Mutating an antibody Fv against a MIP18 family-like protein

The target was a MIP18 family-like domain-containing protein from Alphaproteobacteria: MTEQAPPLEGTPLIAPSSTEHPLYDSVVEACRSVYDPEIPVNIYDLGLVYTIRIDDEGAVDVTMTLTAPGCPVAGEMPGWVAAAIEPLPGVKQVDVDLTWEPQWGMEMMSDEARLELGFM

The starting Fv, numbered sequentially along each chain, was: VH: EVQLVQSGPEVKKPGASIKVSCRASGYTSTHLSPTWVRQAPGQGLEWMGWIIGLLGKTNSAQKFQGRVTMTTDTSTSTAYMEVRSLRSDDTAVYYCARNDPTPGSPNVLAYWGQGTLVTVSS VL: DIVMTQSPLSLPVTLGQPASISCRSSRGLLASNGKIPFNWFQQRPGQSPRRLIHNVSNRASGVPDRFSGSGSRTDFTLKISRVEAEDVGVYYCMQRQHFQLTFGQGTKVEIK

A model of the two together, with the target as the first chain:
């Protein structure tokens, strides 16, 4: 598996991801429909999505993290992400894995998210 | 269901400061991210600022920069907004509001506190 | 800063009749997620504001279906299909394109 540079937005540390797959942009948009419970930014622009892998059969594997381990609803976010991706045409199955490596930090937000929050 | 309960009304003299509290219940989070809005008597709504509790980052309207401090205390699920160097035109009802964390759409300012009347008079 | 301009500022209405409130932004509204960050709020006399409509047309929970929102880019409309006595109050539009939120001036709805 060849490592690829992560996309410029929402995935500053991510490699490898299936960025050339025909479903990739649709999966990214599905991730953008899921919001953090505390920060009013979608999880992709927050930098919570680390990898998006899509095979030739339409199986989607997402690796993601959370902004805080103590949030009572944060543990439900992998399910919310899966539910957003599952109805996409061409998607056969979805697995969303939670990881704490690397640990999320504010530097992982996209420039667009920083602008929306007024940090630029 | 999120409920926001604010501190009671206060009367202040010009030059004093006021610290309004906003306690959240029904949804417990270690990170509070309220928005503060005020309304002078007979006037419209005016955005003051907001804080992202997780990041400790604040943004405030330019007219309030330097006079307003927003903080959170996660141990009590309470947010605070302090206005210093009060003037008579700071007389207003001060509201805290929070977003609805519903996935799929950010519901901005979905929940509002009952408001805190602050009267500034000599 | 994005200026939100409501029209009319005062709207006397007849019970059972439709009512319409306009709001215009000084710039087009489109967030990075493709949504239009435009909202309507209602403030009944003596009460806190409450959310009516978010993202242009989505009714908040508990809001009657006689309220509807529409519009795009710079021009937005709130409609009440049949005004009821409980609809008296001040209505505000609000945008959140960037970190700074701005409200319209408010439209006072009262029964003739």
């Amino acid at each position: 598996m060849t490592e690829q540079a992560p996309p410029l937005e929402g995935t500053p540390l991510i490699a490898p991801s299936s960025t050339e797959h025909p479903l990739y942009d649709s999966v990214v948009e599905a991730c953008r429909s899921v919001y953090d419970p505390e920060i009013p930014v979608n999880i992709y622009d927050l930098g919570l999505v680390y990898t998006i892998r899509i095979d030739d059969e339409g199986a989607v594997d997402v690796t993601m993290t959370l902004t805080a381990p103590g949030c009572p609803v944060a543990g439900e976010m992998p399910g919310w992400v899966a539910a957003a991706i599952e109805p996409l045409p061409g998607v056969k199955q979805v697995d969303v894995d939670l990881t704490w490596e690397p640990q999320w930090g504010m530097e992982m937000m996209s420039d667009e998210a920083r602008l929306e929050l007024g940090f630029m | 269901e999120v409920q926001l309960v604010q501190s009671g009304p206060e009367v202040k003299k010009p030059g004093a400061s006021i610290k309004v509290s906003c306690r959240a219940s029904g949804y417990t989070s270690t990170h509070l991210s309220p928005t503060w809005v005020r309304q002078a008597p007979g006037q419209g709504l005016e955005w003051m600022g907001w804080i992202i509790g997780l990041l400790g980052k604040t943004n405030s309207a330019q007219k309030f920069q330097g006079r307003v401090t927003m903080t959170t205390d996660t141990s009590t699920s309470t947010a605070y907004m302090e206005v210093r160097s009060l003037r008579s035109d700071d007389t207003a009802v001060y509201y805290c509001a929070r977003n609805d964390p519903t996935p799929g759409s950010p519901n901005v300012l979905a929940y509002w506190g009952q408001g805190t009347l602050v009267t500034v008079s000599s | 800063d994005i200026v939100m301009t409501q029209s009319p500022l005062s709207l006397p209405v007849t019970l059972g009749q439709p009512a319409s409130i306009s709001c215009r932004s000084s710039r087009g509204l489109l967030a990075s997620n493709g949504k239009i960050p435009f909202n309507w709020f209602q403030q009944r006399p003596g009460q806190s504001p409450r959310r009516l409509i978010h993202n242009v047309s989505n009714r908040a929970s508990g809001v009657p279906d006689r309220f509807s929102g529409s519009g795009s880019r710079t021009d937005f409309t709130l409609k009440i299909s049949r005004v009821e006595a409980e609809d008296v109050g001040v209505y505000y539009c609000m945008q959140r394109q960037h970190f700074q939120l701005t409200f319209g001036q408010g439209t006072k709805v009262e029964i003739k």

All structures and changes in binding described here were computed, and none was checked by experiment.

The first candidate was VH S33→G / VL S32→A. VH S33 had hydrogen-bonded to the backbone of target E38, and VL S32 had rested against target E112. The predicted effect was strongly negative, and no reliable complex emerged. Losing the backbone hydrogen bond was a plausible cause, though the two mutations were not separated.

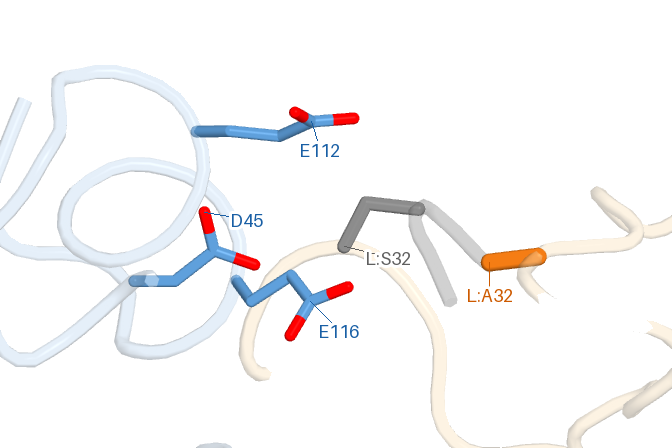
VL S32→A is overlaid on the earlier pose near target D45, E112 and E116, with the old side chain gray, the new one orange and target residues blue. These views use one predicted model apiece and draw its polar contacts as dashes; the text counts only contacts that most of the models share.

Next came VH G104→P in CDR-H3, where the glycine had grazed target S33 and Y35. This candidate was predicted to bind more tightly and became the reference. The proline made no steady contact itself, but VH P101 now packed against target W80 and VH L55 against target I39, while VH L54 lost target W104. Proline restricts the backbone, so it probably helped by shaping the loop.

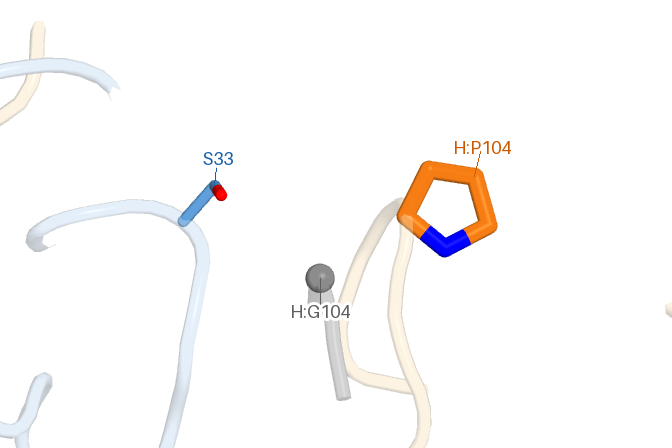
VH G104→P is shown beside target S33.

In VH N59→V / VL H98→P, the asparagine had lightly touched target L117, while the histidine had packed against target E116 and hydrogen-bonded to it. The pair was predicted to bind far more weakly and could not be placed with confidence. Proline cannot donate the histidine's hydrogen bond and may also have distorted CDR-L3, although the valine could have contributed.

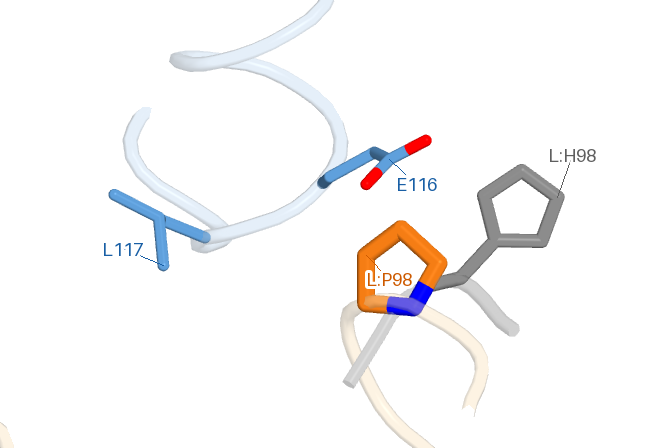
VL H98→P is overlaid on the earlier pose beside target E116 and L117.

VH P103→L / VL S32→Y replaced a proline lying against target W80 and a serine just within reach of target N42, D45 and E112. The predicted effect was positive, and both mutations were kept. VL Y32 packed against target Y35, V41, E112 and E116 and hydrogen-bonded to target N42 and D45. VH L103 only brushed target W80, but VH P104 took up that contact and made a backbone hydrogen bond with target Y35. The tyrosine seemed the likelier contributor, since its ring could fill space beyond a serine's reach while carrying a hydroxyl to polar partners.

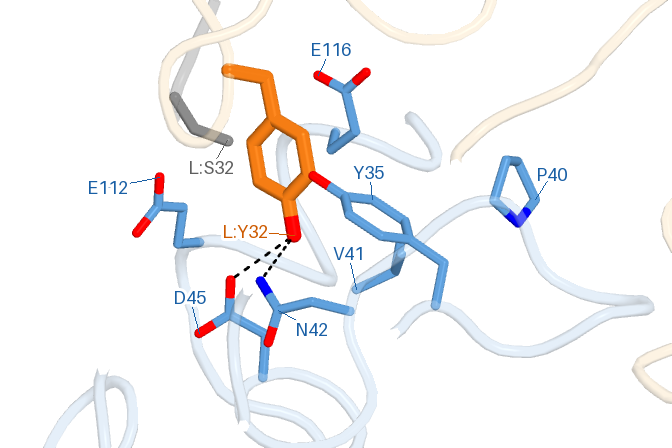
VL S32→Y is shown among target Y35, V41, N42, D45, E112 and E116, with the old binder overlaid on the new pose.

The next candidate combined VH H31→S / VH L32→H / VH S33→Y / VL F99→Y. VH H31 and L32 had skimmed target E38, and VH S33 had hydrogen-bonded to its backbone. VL F99 had lain against target L117 and shared a backbone hydrogen bond with target E116. Much weaker binding was predicted, with no dependable pose. The small VH S33 may have been hard to replace, but any of the mutations could have been responsible.

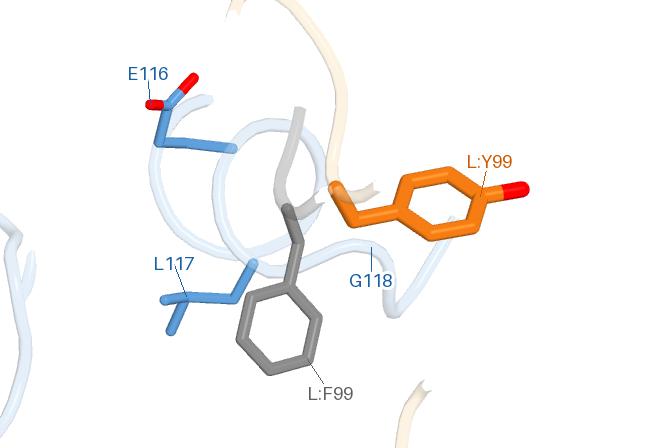
VL F99→Y is overlaid on the earlier pose near target E116, L117 and G118.

VH T30→I / VH K57→H / VH R98→D / VL N33→L followed. VH T30 had grazed target G70, VH K57 had contacted target G118 and F119, and VH R98 had formed a salt bridge with target E38. VL N33 had hydrogen-bonded to target Y35 and the backbone of target R32. The predicted effect was sharply negative, and the binding geometry was left uncertain. Aspartate would be expected to repel target E38, and a leucine side chain cannot hydrogen-bond, so several losses may have added up.

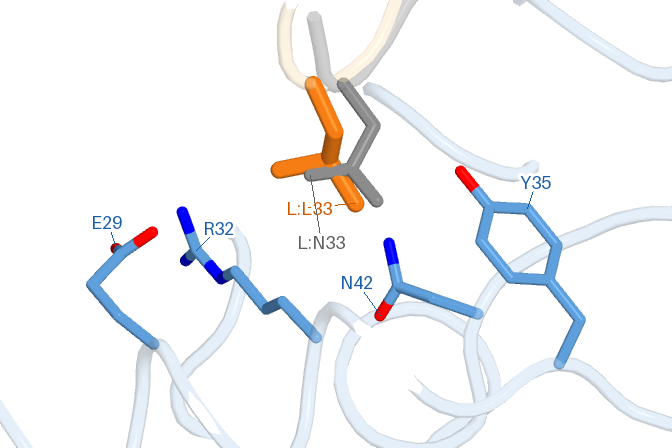
VL N33→L is overlaid on the earlier pose near target E29, R32, Y35 and N42.

VL Y32→S / VL K35→Q changed the tyrosine bonded to target N42 and D45, along with a lysine at the edge of target Y35. This Fv was predicted to bind more weakly than the reference. The serine only brushed target E116, while the glutamine touched target Y35 as lightly as the lysine had. That pointed to the tyrosine's lost packing and hydrogen bonds as the likely cost.

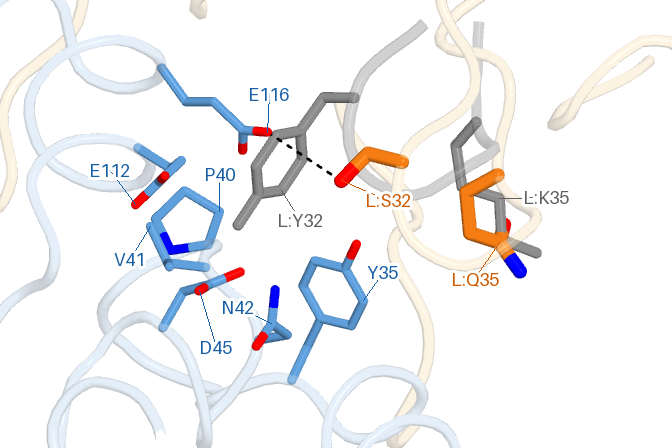
VL Y32→S / VL K35→Q is shown with target Y35, V41, N42, D45, E112 and E116.

Then came VH T102→Y / VH S105→G / VL K35→Q / VL F99→Q. The threonine had been in slight contact with target W80, and the serine and lysine with target Y35. The phenylalanine had met target L117 and the backbone of target E116. With a positive predicted effect, this set became the reference. VH Y102 packed against target V73, and VL Q99 hydrogen-bonded to target E116 while staying against target L117. The other two positions remained peripheral. Hydrophobic contact from the ring and polar contact from the amide could both have helped, but neither was isolated.

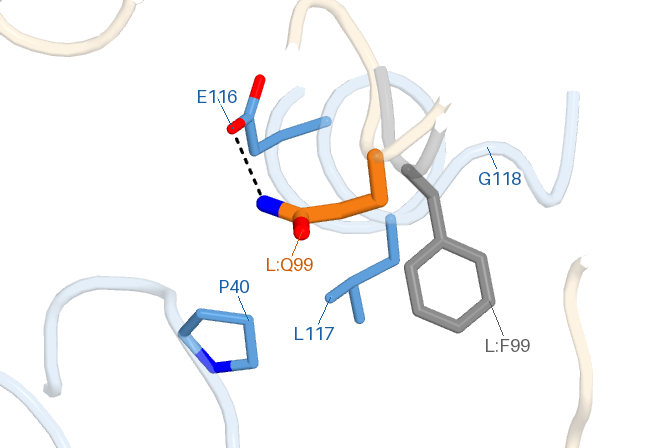
VL F99→Q is shown with target P40, E116, L117 and G118.

VH Y102→K / VL Y32→A exchanged two tyrosines, the first on target V73 and the second among target Y35, V41, N42, D45, E112 and E116. The candidate was predicted to bind much more weakly. The lysine merely skimmed target V73 and W80, and the alanine hardly reached target Y35. Apparently neither could cover the surface that an aromatic ring had.

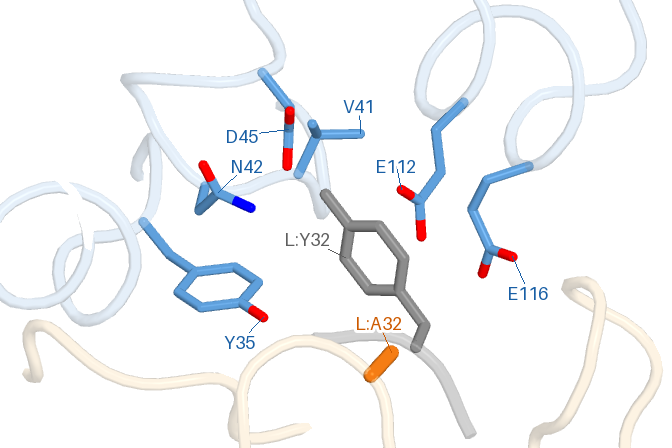
VL Y32→A is shown with target Y35, V41, N42, D45, E112 and E116.

VH P101→I / VL Y32→K altered that same VL tyrosine and a proline loosely touching target P37, V73 and W80. The predicted effect was large and negative. The isoleucine packed against target P37 and P72, and the lysine formed a salt bridge with target E116. However, the tyrosine's network was gone, and VH W50 and I52 lost target L117. A charge pair seemed a poor substitute for the ring, though the isoleucine may also have shifted the fit.

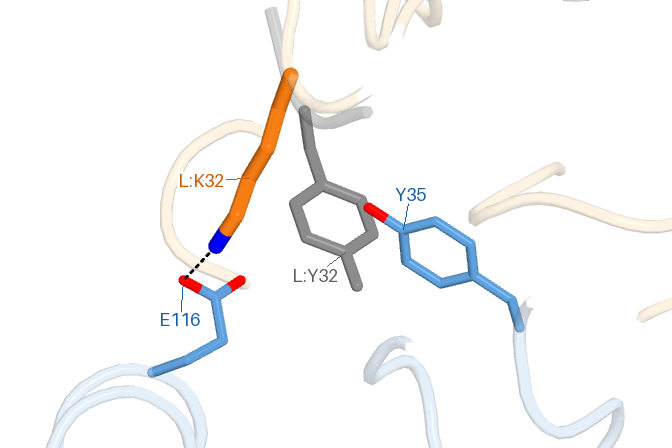
VL Y32→K is shown near target Y35 and E116, with the old binder overlaid on the new pose.

The next set was VH T28→L / VH R98→Y / VH P101→L / VH G105→I. The arginine had held the salt bridge to target E38. The others had made only glancing contacts: the threonine with target P72 and V73, the proline with target P37, V73 and W80, and the glycine with target Y35. Predicted binding was far weaker. VH L101 packed against target P37 and E38, but VH Y98 found no stable partner and the other two stayed marginal. The added hydrophobic bulk probably could not repay the lost salt bridge.

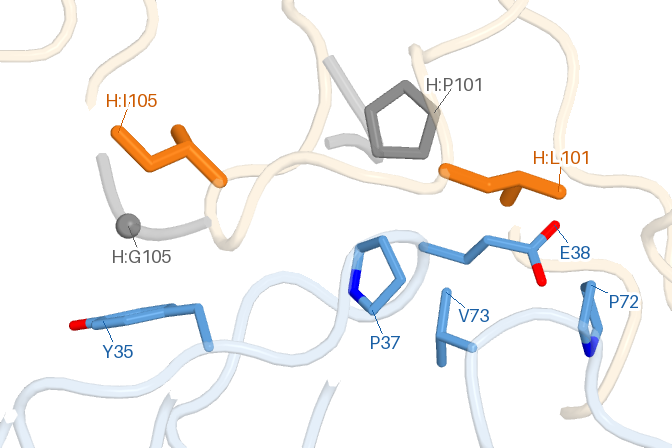
VH P101→L / VH G105→I is shown with target Y35, P37, E38, P72 and V73.

In VH H31→S / VH V108→D, the histidine had grazed target E38 and A68, and the valine had made no consistent contact. The predicted effect was positive, so both were carried forward. The serine still only brushed target E38, and the aspartate had no steady target partner, so the contacts did not explain the gain. It did suggest that VH H31→S was not by itself behind the earlier loss in which it took part.

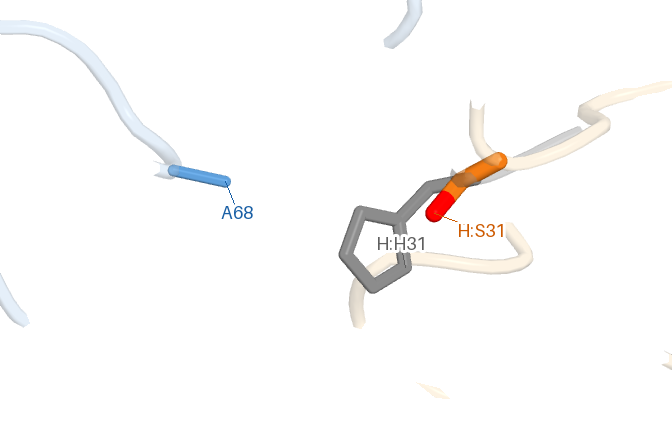
VH H31→S is shown beside target A68.

Another candidate was VH L54→R / VH G105→A / VL Y32→R / VL R96→H. VH L54 had packed against target I39 and T67, and VL Y32 had retained its bonds to target N42 and D45. VH G105 had lightly touched target Y35 and P40, and VL R96 target E116. It was predicted to bind far more weakly, with no trustworthy pose. Putting a charge on a hydrophobic contact and removing the tyrosine were both plausible causes.

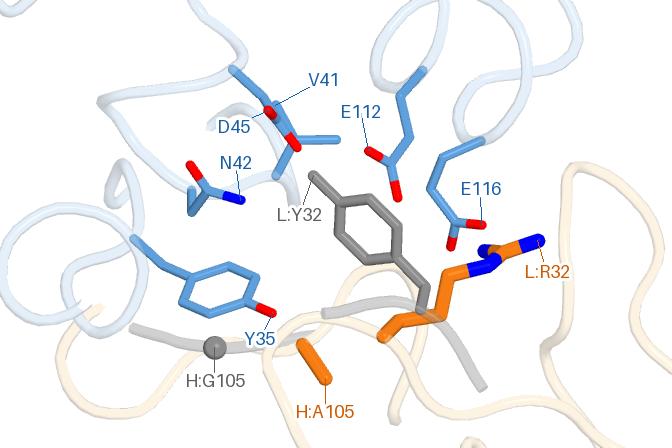
VL Y32→R / VH G105→A is overlaid on the earlier pose near target Y35, V41, N42, D45, E112 and E116.

VH T30→N changed a threonine resting against target C71. The predicted effect was about neutral, and the reference was retained. Asparagine made the same contact, suggesting that either small polar side chain fitted there.

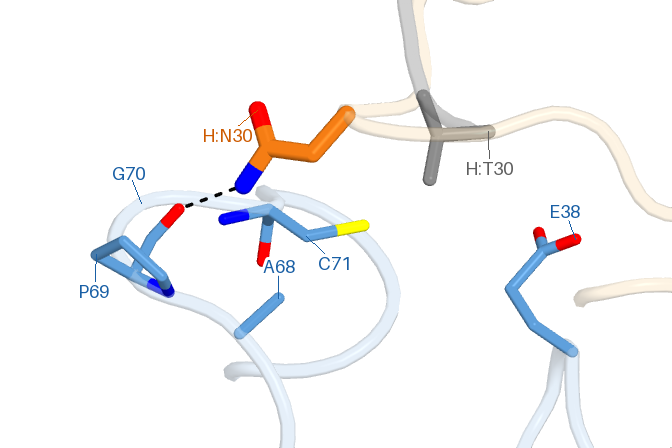
VH T30→N is shown with target E38, A68, P69, G70 and C71.

VL N33→M replaced the asparagine that hydrogen-bonded to target Y35 and the backbone of target R32. On its own, this mutation had a strongly negative predicted effect. Methionine only skimmed target Y35, N42, D45 and E112, and neighboring VL Y32 lost its packing against target V41. The site most likely needed the short amide's hydrogen bonds, which a longer nonpolar chain could not supply.

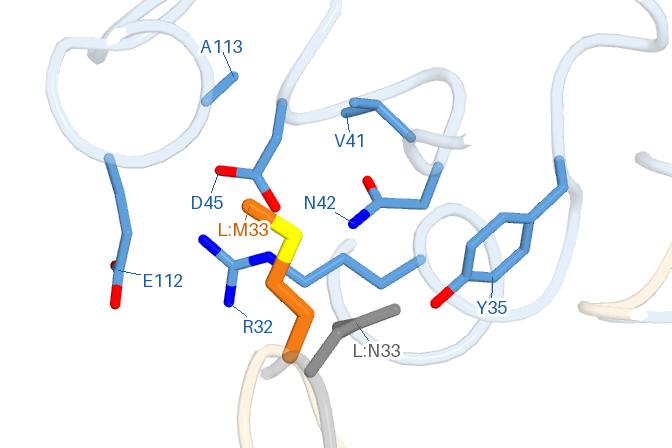
VL N33→M is shown with target R32, Y35, V41, N42, D45 and E112.

The best design overall was the reference produced by VH H31→S / VH V108→D. It also carried VH T102→Y / VH P103→L / VH G104→P / VH S105→G and VL S32→Y / VL K35→Q / VL F99→Q, and it was predicted to bind far more tightly than the starting Fv.

Its sequence was: VH: EVQLVQSGPEVKKPGASIKVSCRASGYTSTSLSPTWVRQAPGQGLEWMGWIIGLLGKTNSAQKFQGRVTMTTDTSTSTAYMEVRSLRSDDTAVYYCARNDPYLPGPNDLAYWGQGTLVTVSS VL: DIVMTQSPLSLPVTLGQPASISCRSSRGLLAYNGQIPFNWFQQRPGQSPRRLIHNVSNRASGVPDRFSGSGSRTDFTLKISRVEAEDVGVYYCMQRQHQQLTFGQGTKVEIK

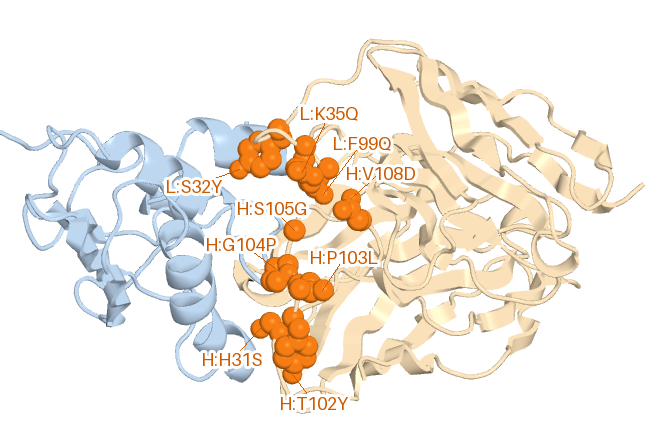
The final complex is shown with the target pale blue, the binder pale orange and side chains that differ from the start as orange spheres.

Against this target, the predictions favored a tyrosine at VL 32, packing against target V41, E112 and E116 and bonding to target N42 and D45, next to an asparagine at VL 33 for target R32 and Y35. They favored meeting target E38 with a positive charge at VH R98 and a small hydroxyl at VH S33, though those two were only changed alongside others. In CDR-H3 they preferred proline at VH 104, which ended up against target Y35, D36, P37 and W80.

With less direct evidence, the favored interface also had an aromatic VH Y102 on target V73, an amide from VL Q99 at target E116, and aliphatic VH I52, L54 and L55 around target I39, with VH L55 reaching target W104, M106 and F119. The predictions disfavored candidates that made VL 32 small or positively charged, made VL 33 nonpolar, put proline at VL 98, or gave up the polar contacts to target E38, even when new packing appeared elsewhere.